# A minibinder interface on SUN domain-containing protein 2-like

A tryptophan near the start of the target chain marked the binding site examined here, which also included exposed strand edges, several aliphatic side chains and a pair of arginines. The target was SUN domain-containing protein 2-like from Neopterygii, possibly a single domain of it, and the binder was a 69-residue miniprotein.

Target sequence: MHPGKCWAFSGSQGFLTIALSLPVRVTHVTLEHIPKSLSPTGRIDSAPREFAVYGLSGFDEQEEGKFLGRFTYNSDGEPIQTFELPDSVKDVYRAVQLRVLSNWGNPEYSCVYRFRVHGQPLPH

Starting binder sequence: EELKEVEVEADDDGDIEVRVLIDPDGNDFIVDVTLFNVEDNNKIVIIIIYYDEETGKYYVEAFLKKKPD

Nothing was measured experimentally; all structures and effects on binding were computed predictions. Each mutant was made from the best design so far, initially the starting binder. Residues belong to the binder unless assigned to the target.

## The paired strands and the tryptophan patch

V38Y+N41Y+I47Y replaced Val38, which lay against target Trp7; Asn41, which contacted target Phe9, Gln13 and Phe15; and Ile47, which covered target Leu20 and paired with the backbone of target Ala19 and Ser21. The mutant was predicted to lose much affinity. Tyr38 and Tyr41 hydrogen-bonded to target Trp7 through their backbones and Tyr47 met target Ser21, but strand pairing at positions 41 and 47 disappeared. The rings were probably too bulky, collectively, for the original fit.

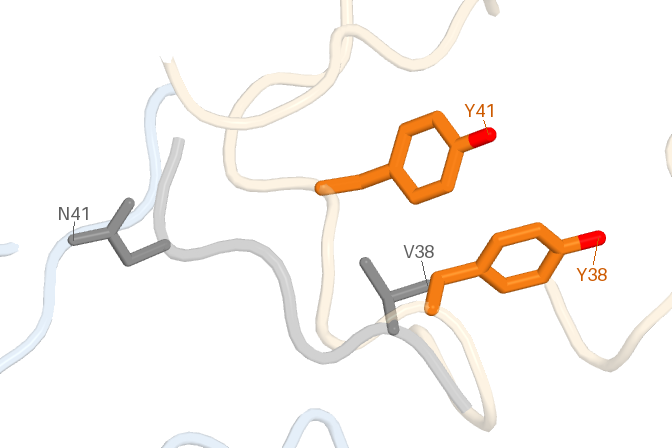
N41Y and V38Y, with the old binder laid onto the new pose, old side chains gray and new ones orange; target residues, blue in close-ups, were too distant to draw. Here and below, any dashes link polar atoms that lie close in one sampled model; some don't hold up in repeat predictions, and the text doesn't count them.

F36Y+K43L+I49L changed residues that rested on target Lys5, Trp7 and Leu22, respectively. Modelled binding hardly moved, and the mutations were not kept. Tyr36 only grazed the target, while Leu43 and Leu49 preserved their predecessors' contacts, suggesting that leucine supplied adequate nonpolar surface at both positions.

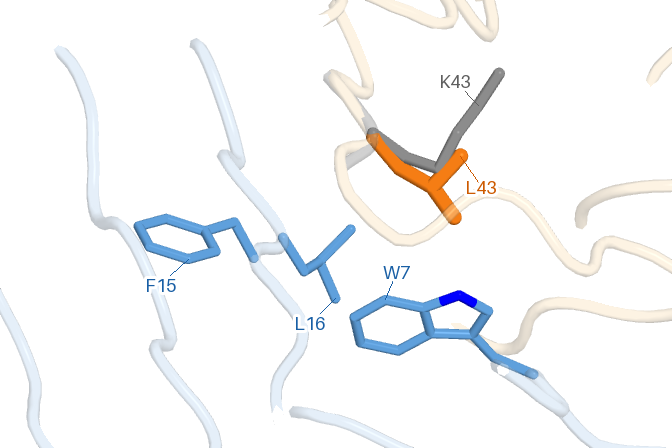
K43L with target Trp7, Phe15 and Leu16.

I30V+L35K+E39D altered Ile30, beside target His118; Leu35, against target Trp7 and Leu16; and Glu39, which scarcely reached the target. The mutant was expected to bind far less well than the starting design. Val30 touched target Arg116 and His118 and Asp39 stayed peripheral, but Lys35 found no stable partner. A charged group was probably ill suited to this nonpolar patch.

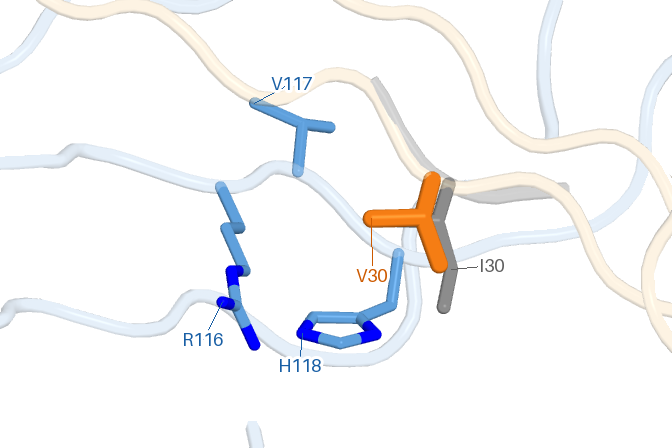
I30V with target Arg116, Val117 and His118.

D28S+T34G+N42F replaced the peripheral Asp28, the Thr34 that hydrogen-bonded to the backbone of target Tyr113, and Asn42 on target Phe15. In the prediction, it performed worse than the starting design. Ser28 remained marginal and Phe42 still met target Phe15, whereas Gly34 lost the hydrogen bond. Glycine may also have loosened the strand.

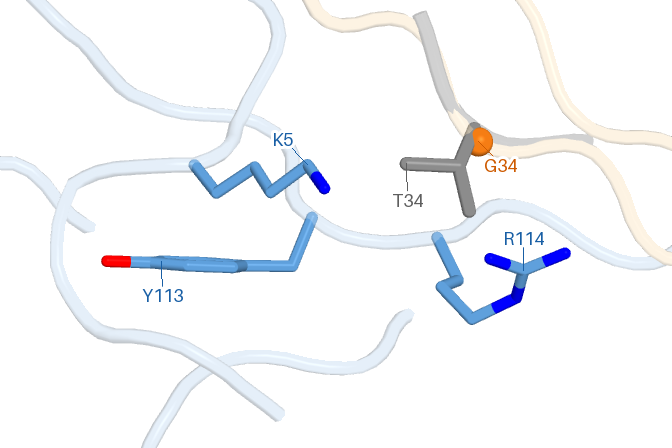
T34G with target Lys5, Tyr113 and Arg114.

G26A+N42L+V45A changed Gly26, which brushed target Pro121, together with Asn42 on target Phe15 and Val45 on target Ile18. Computed binding was weaker. Ala26 had no steady contact, Leu42 left target Phe15, and Ala45 lost both its contact with target Ile18 and its backbone bond to target Ala19. Alanine was plausibly too small to support this stretch of pairing.

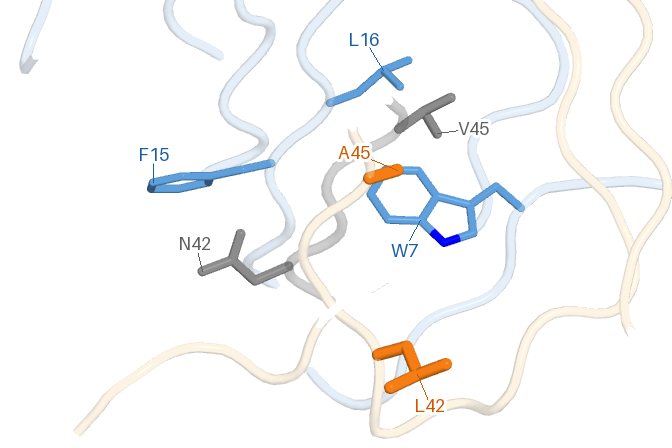
V45A and N42L with target Trp7, Phe15 and Leu16, the old binder laid onto the new pose.

E39M+I48H+I49T replaced the marginal Glu39 and the isoleucines lying against target Ser21 and Leu22. These mutations seemed to diminish predicted affinity. Met39 stayed marginal and Thr49 kept the old contacts, but His48 only skimmed target Ser21, and Ile47 came away from target Leu20. Greater polarity at this end of the strand may have weakened its packing.

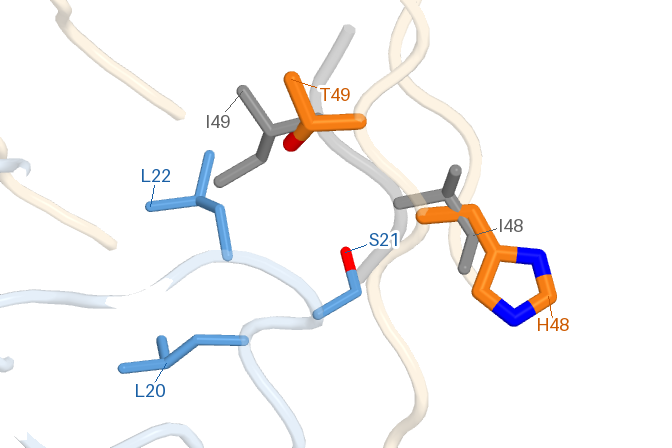
I49T and I48H with target Leu20, Ser21 and Leu22.

T34V+L35Q+F36Y altered consecutive residues: Thr34, bonded to target Tyr113; Leu35, on target Trp7 and Leu16; and Phe36, on target Lys5. Modelled binding was severely impaired, so the starting design remained in place. Val34 exchanged its hydrogen bond for contact with target Arg114, and Tyr36 stayed on target Lys5. Gln35 retained target Trp7 but lost target Leu16, again suggesting a need for a nonpolar side chain there.

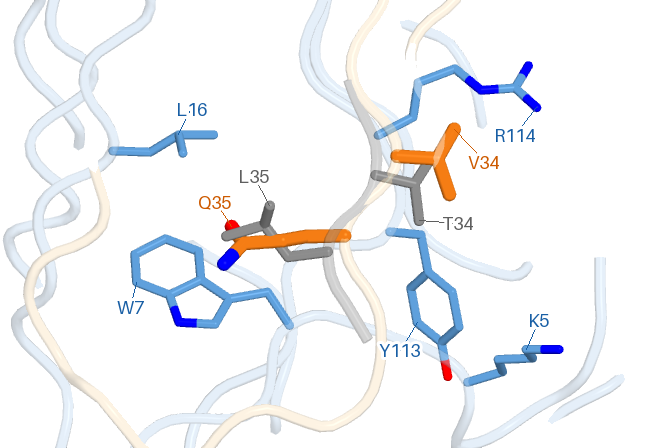
L35Q and T34V with target Lys5, Trp7, Leu16, Tyr113 and Arg114.

## The proline edge and the arginine pair

F29Y+D40A+K43L changed Phe29, which lay against target Val24 and Pro121, and Asp40 and Lys43, which both contacted target Trp7. The mutant was predicted to bind better and became the best design so far. Tyr29 hydrogen-bonded to the backbone of target Leu22 and spread onto target Pro23 and Gln120. Ala40 gained backbone pairing with target Ala8, and Leu43 reached target Leu16. Nearby, Leu35 switched its backbone bond from target Trp7 to target Tyr113. Since K43L had appeared in a neutral mutant, the other mutations may have mattered more, although none was isolated.

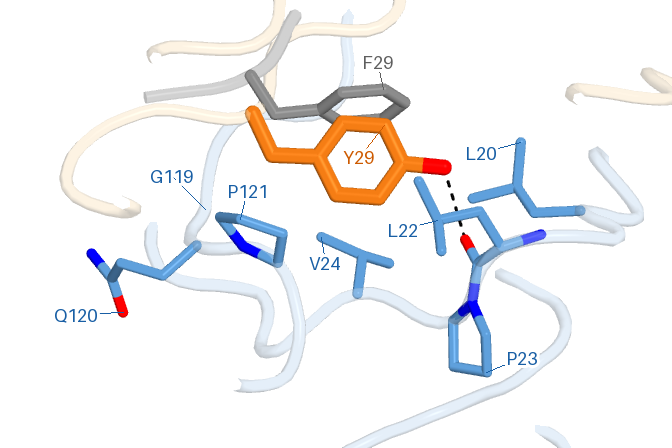
F29Y with target Leu20, Leu22, Pro23, Val24, Gly119, Gln120 and Pro121.

V31Q+D32V+N41K replaced Val31 on target Leu20, Asp32 in salt bridges with target Arg114 and Arg116, and Asn41 among target Phe9, Ser10, Gln13 and Phe15. Its computed binding fell below that of the best design so far. Gln31 added hydrogen bonds to the target backbone, and Lys41 kept target Ser10 and Phe15. Val32 touched the arginines but could not offset their charge, a likely source of the loss.

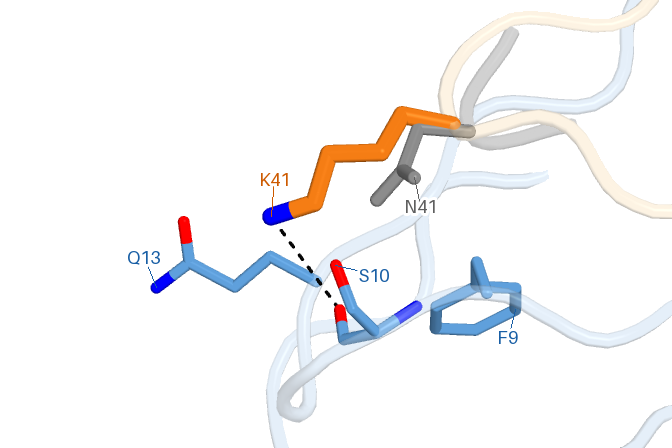
N41K with target Phe9, Ser10 and Gln13.

R19G+D32W+V38L removed Arg19 from beside the like-charged target Arg114, and changed the salt-bridging Asp32 and the Val38 on target Trp7. It performed worse in the prediction. Gly19 made no steady contact, Leu38 behaved like valine, and Trp32 lay against target Arg114 and Arg116. Relieving repulsion apparently did not compensate for losing the salt bridges, though glycine in a strand may have carried its own cost.

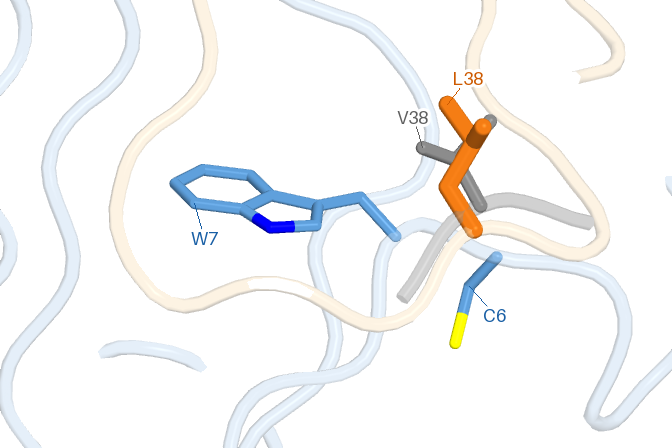
V38L with target Cys6 and Trp7.

## The nonpolar core and its margins

R19G+L35Q+L43M altered Arg19, near target Arg114; Leu35, on target Trp7; and Leu43, on target Trp7 and Leu16. Predicted affinity dropped sharply. The binder could not be placed reliably, so no contacts explained the result, although it agreed with the earlier mutant carrying Gln35.

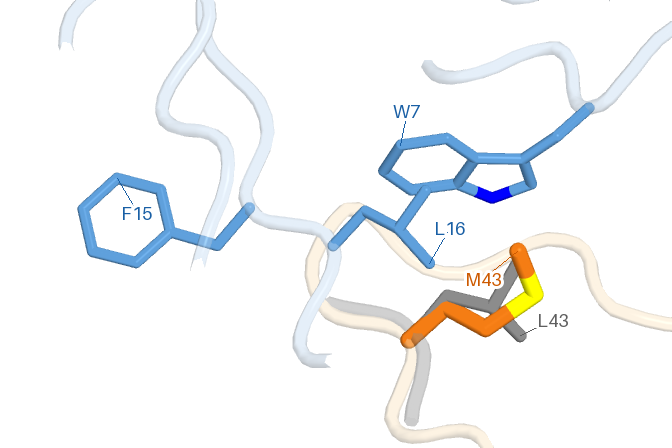
L43M with target Trp7, Phe15 and Leu16.

N27D+Y29K+L35K replaced the peripheral Asn27, the Tyr29 seated around target Val24 and Pro121, and Leu35 on target Trp7. Modelled binding was greatly impaired. None of the new residues held a stable contact, and the binder shifted, bringing its N-terminal residues onto the target. Charges at both nonpolar sites probably disfavored the original arrangement.

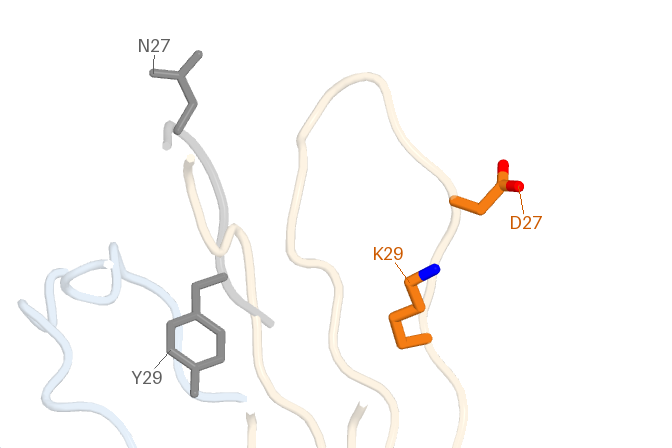
Y29K and N27D, with the old binder laid onto the new pose and no target residue near enough to draw.

Y29I+L35F+N41K changed Tyr29, hydrogen-bonded to target Leu22; Leu35, against target Trp7; and Asn41, beside target Phe9 and Ser10. The mutant was expected to bind more tightly and became the best design so far. Phe35 contacted target Cys6, Trp7, Leu16, Val112, Tyr113 and Arg114. Ile29 gave up target Leu22 but kept target Val24 and Pro121, and Lys41 retained hydrogen bonds to target Ser10 and Phe15. Fuller occupation of the tryptophan patch by phenylalanine was a plausible explanation, but the contributions were not separated.

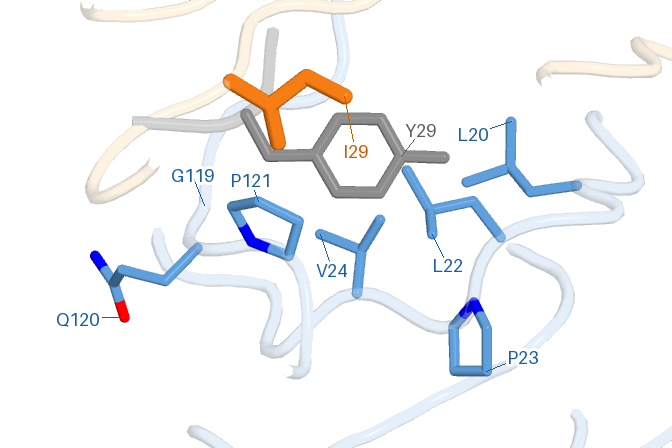
Y29I with target Leu20, Leu22, Pro23, Val24, Gly119, Gln120 and Pro121.

F36I+I44V+I46L replaced Phe36, whose backbone paired with target Cys6; Ile44, on target Thr17; and Ile46, which brushed target Ala19. Computed binding was on par with the best design so far, which was retained. Ile36 lost the backbone bond, Val44 kept its contact, and Leu46 settled against target Ala19. Small gains and losses may have cancelled.

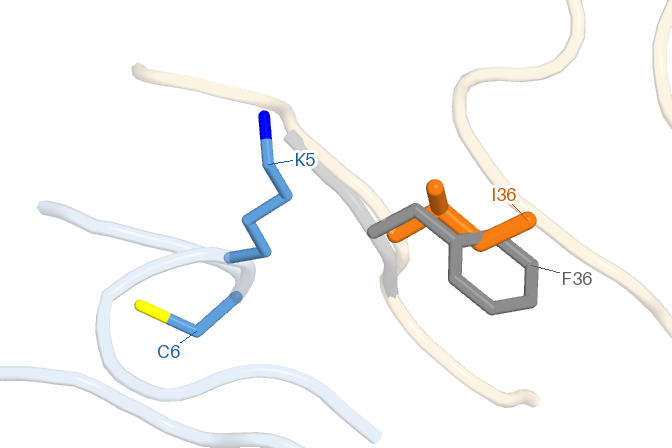
F36I with target Lys5 and Cys6.

V31S+L43F+I47K altered Val31 and Ile47, both against target Leu20, and Leu43, against target Trp7 and Leu16. It was predicted to perform far worse. No dependable binding geometry emerged from which to read contacts. Loss of nonpolar cover around target Leu20 and crowding by Phe43 were both possible causes.

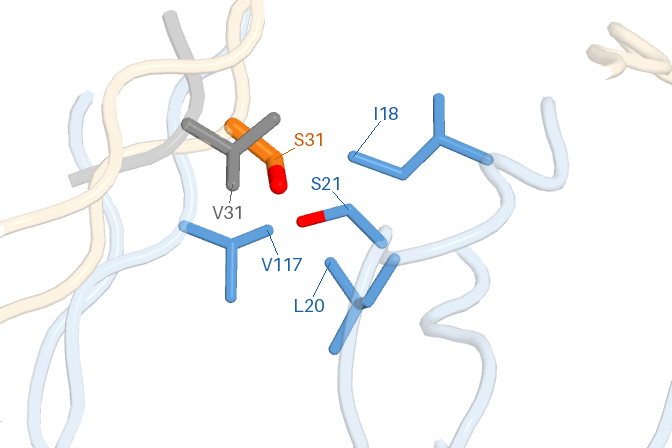
V31S with target Ile18, Leu20, Ser21 and Val117.

F35T+L43H+V45M changed Phe35 and Leu43, which shared target Trp7 and Leu16, and Val45 on target Ile18. The mutations greatly diminished predicted affinity. Each new residue still formed backbone hydrogen bonds with the target, but none retained the side-chain packing. Strand pairing alone thus appeared insufficient.

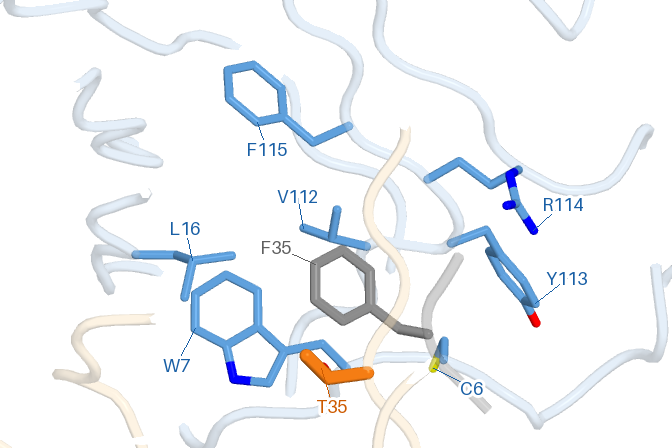
F35T with target Cys6, Trp7, Leu16, Val112, Tyr113, Arg114 and Phe115.

## The whole interface

The best design overall carried F29I+L35F+D40A+N41K+K43L relative to the starting binder. It was predicted to bind better than the start, with a confidently modelled interface.

Final binder sequence: EELKEVEVEADDDGDIEVRVLIDPDGNDIIVDVTFFNVEAKNLIVIIIIYYDEETGKYYVEAFLKKKPD

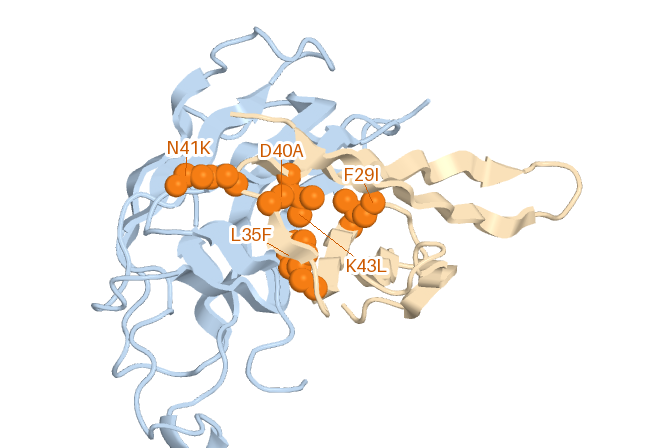
The final complex, with the target pale blue, the binder pale orange and side chains that differ from the start as orange spheres.

The predictions favored a binder that paired its strands with target Phe15–Ser21 and Tyr113–Gly119, added backbone bonds to target Cys6 and Ala8, and covered the adjoining nonpolar residues. The clearest preference was at binder position 35, facing target Trp7 and Leu16. Leucine served and phenylalanine appeared in the best design, whereas every mutant with lysine, glutamine or threonine there fared far worse. Also favored were leucine at 43, an aromatic or large aliphatic residue at 29 against target Val24 and Pro121, and branched nonpolar residues at 31, 45 and 47 over target Ile18 and Leu20. The preferred polar contacts came from Asp32, opposite target Arg114 and Arg116, and from the hydrogen-bonding Thr34. Positions 36, 44 and 46 tolerated the similar side chains tried.

Because mutations were always combined, these individual preferences remained inferences. Together, the predictions argued against charged or polar side chains at the nonpolar sites, removal of the acid facing the arginines, and large changes of side-chain size at 45 and 47.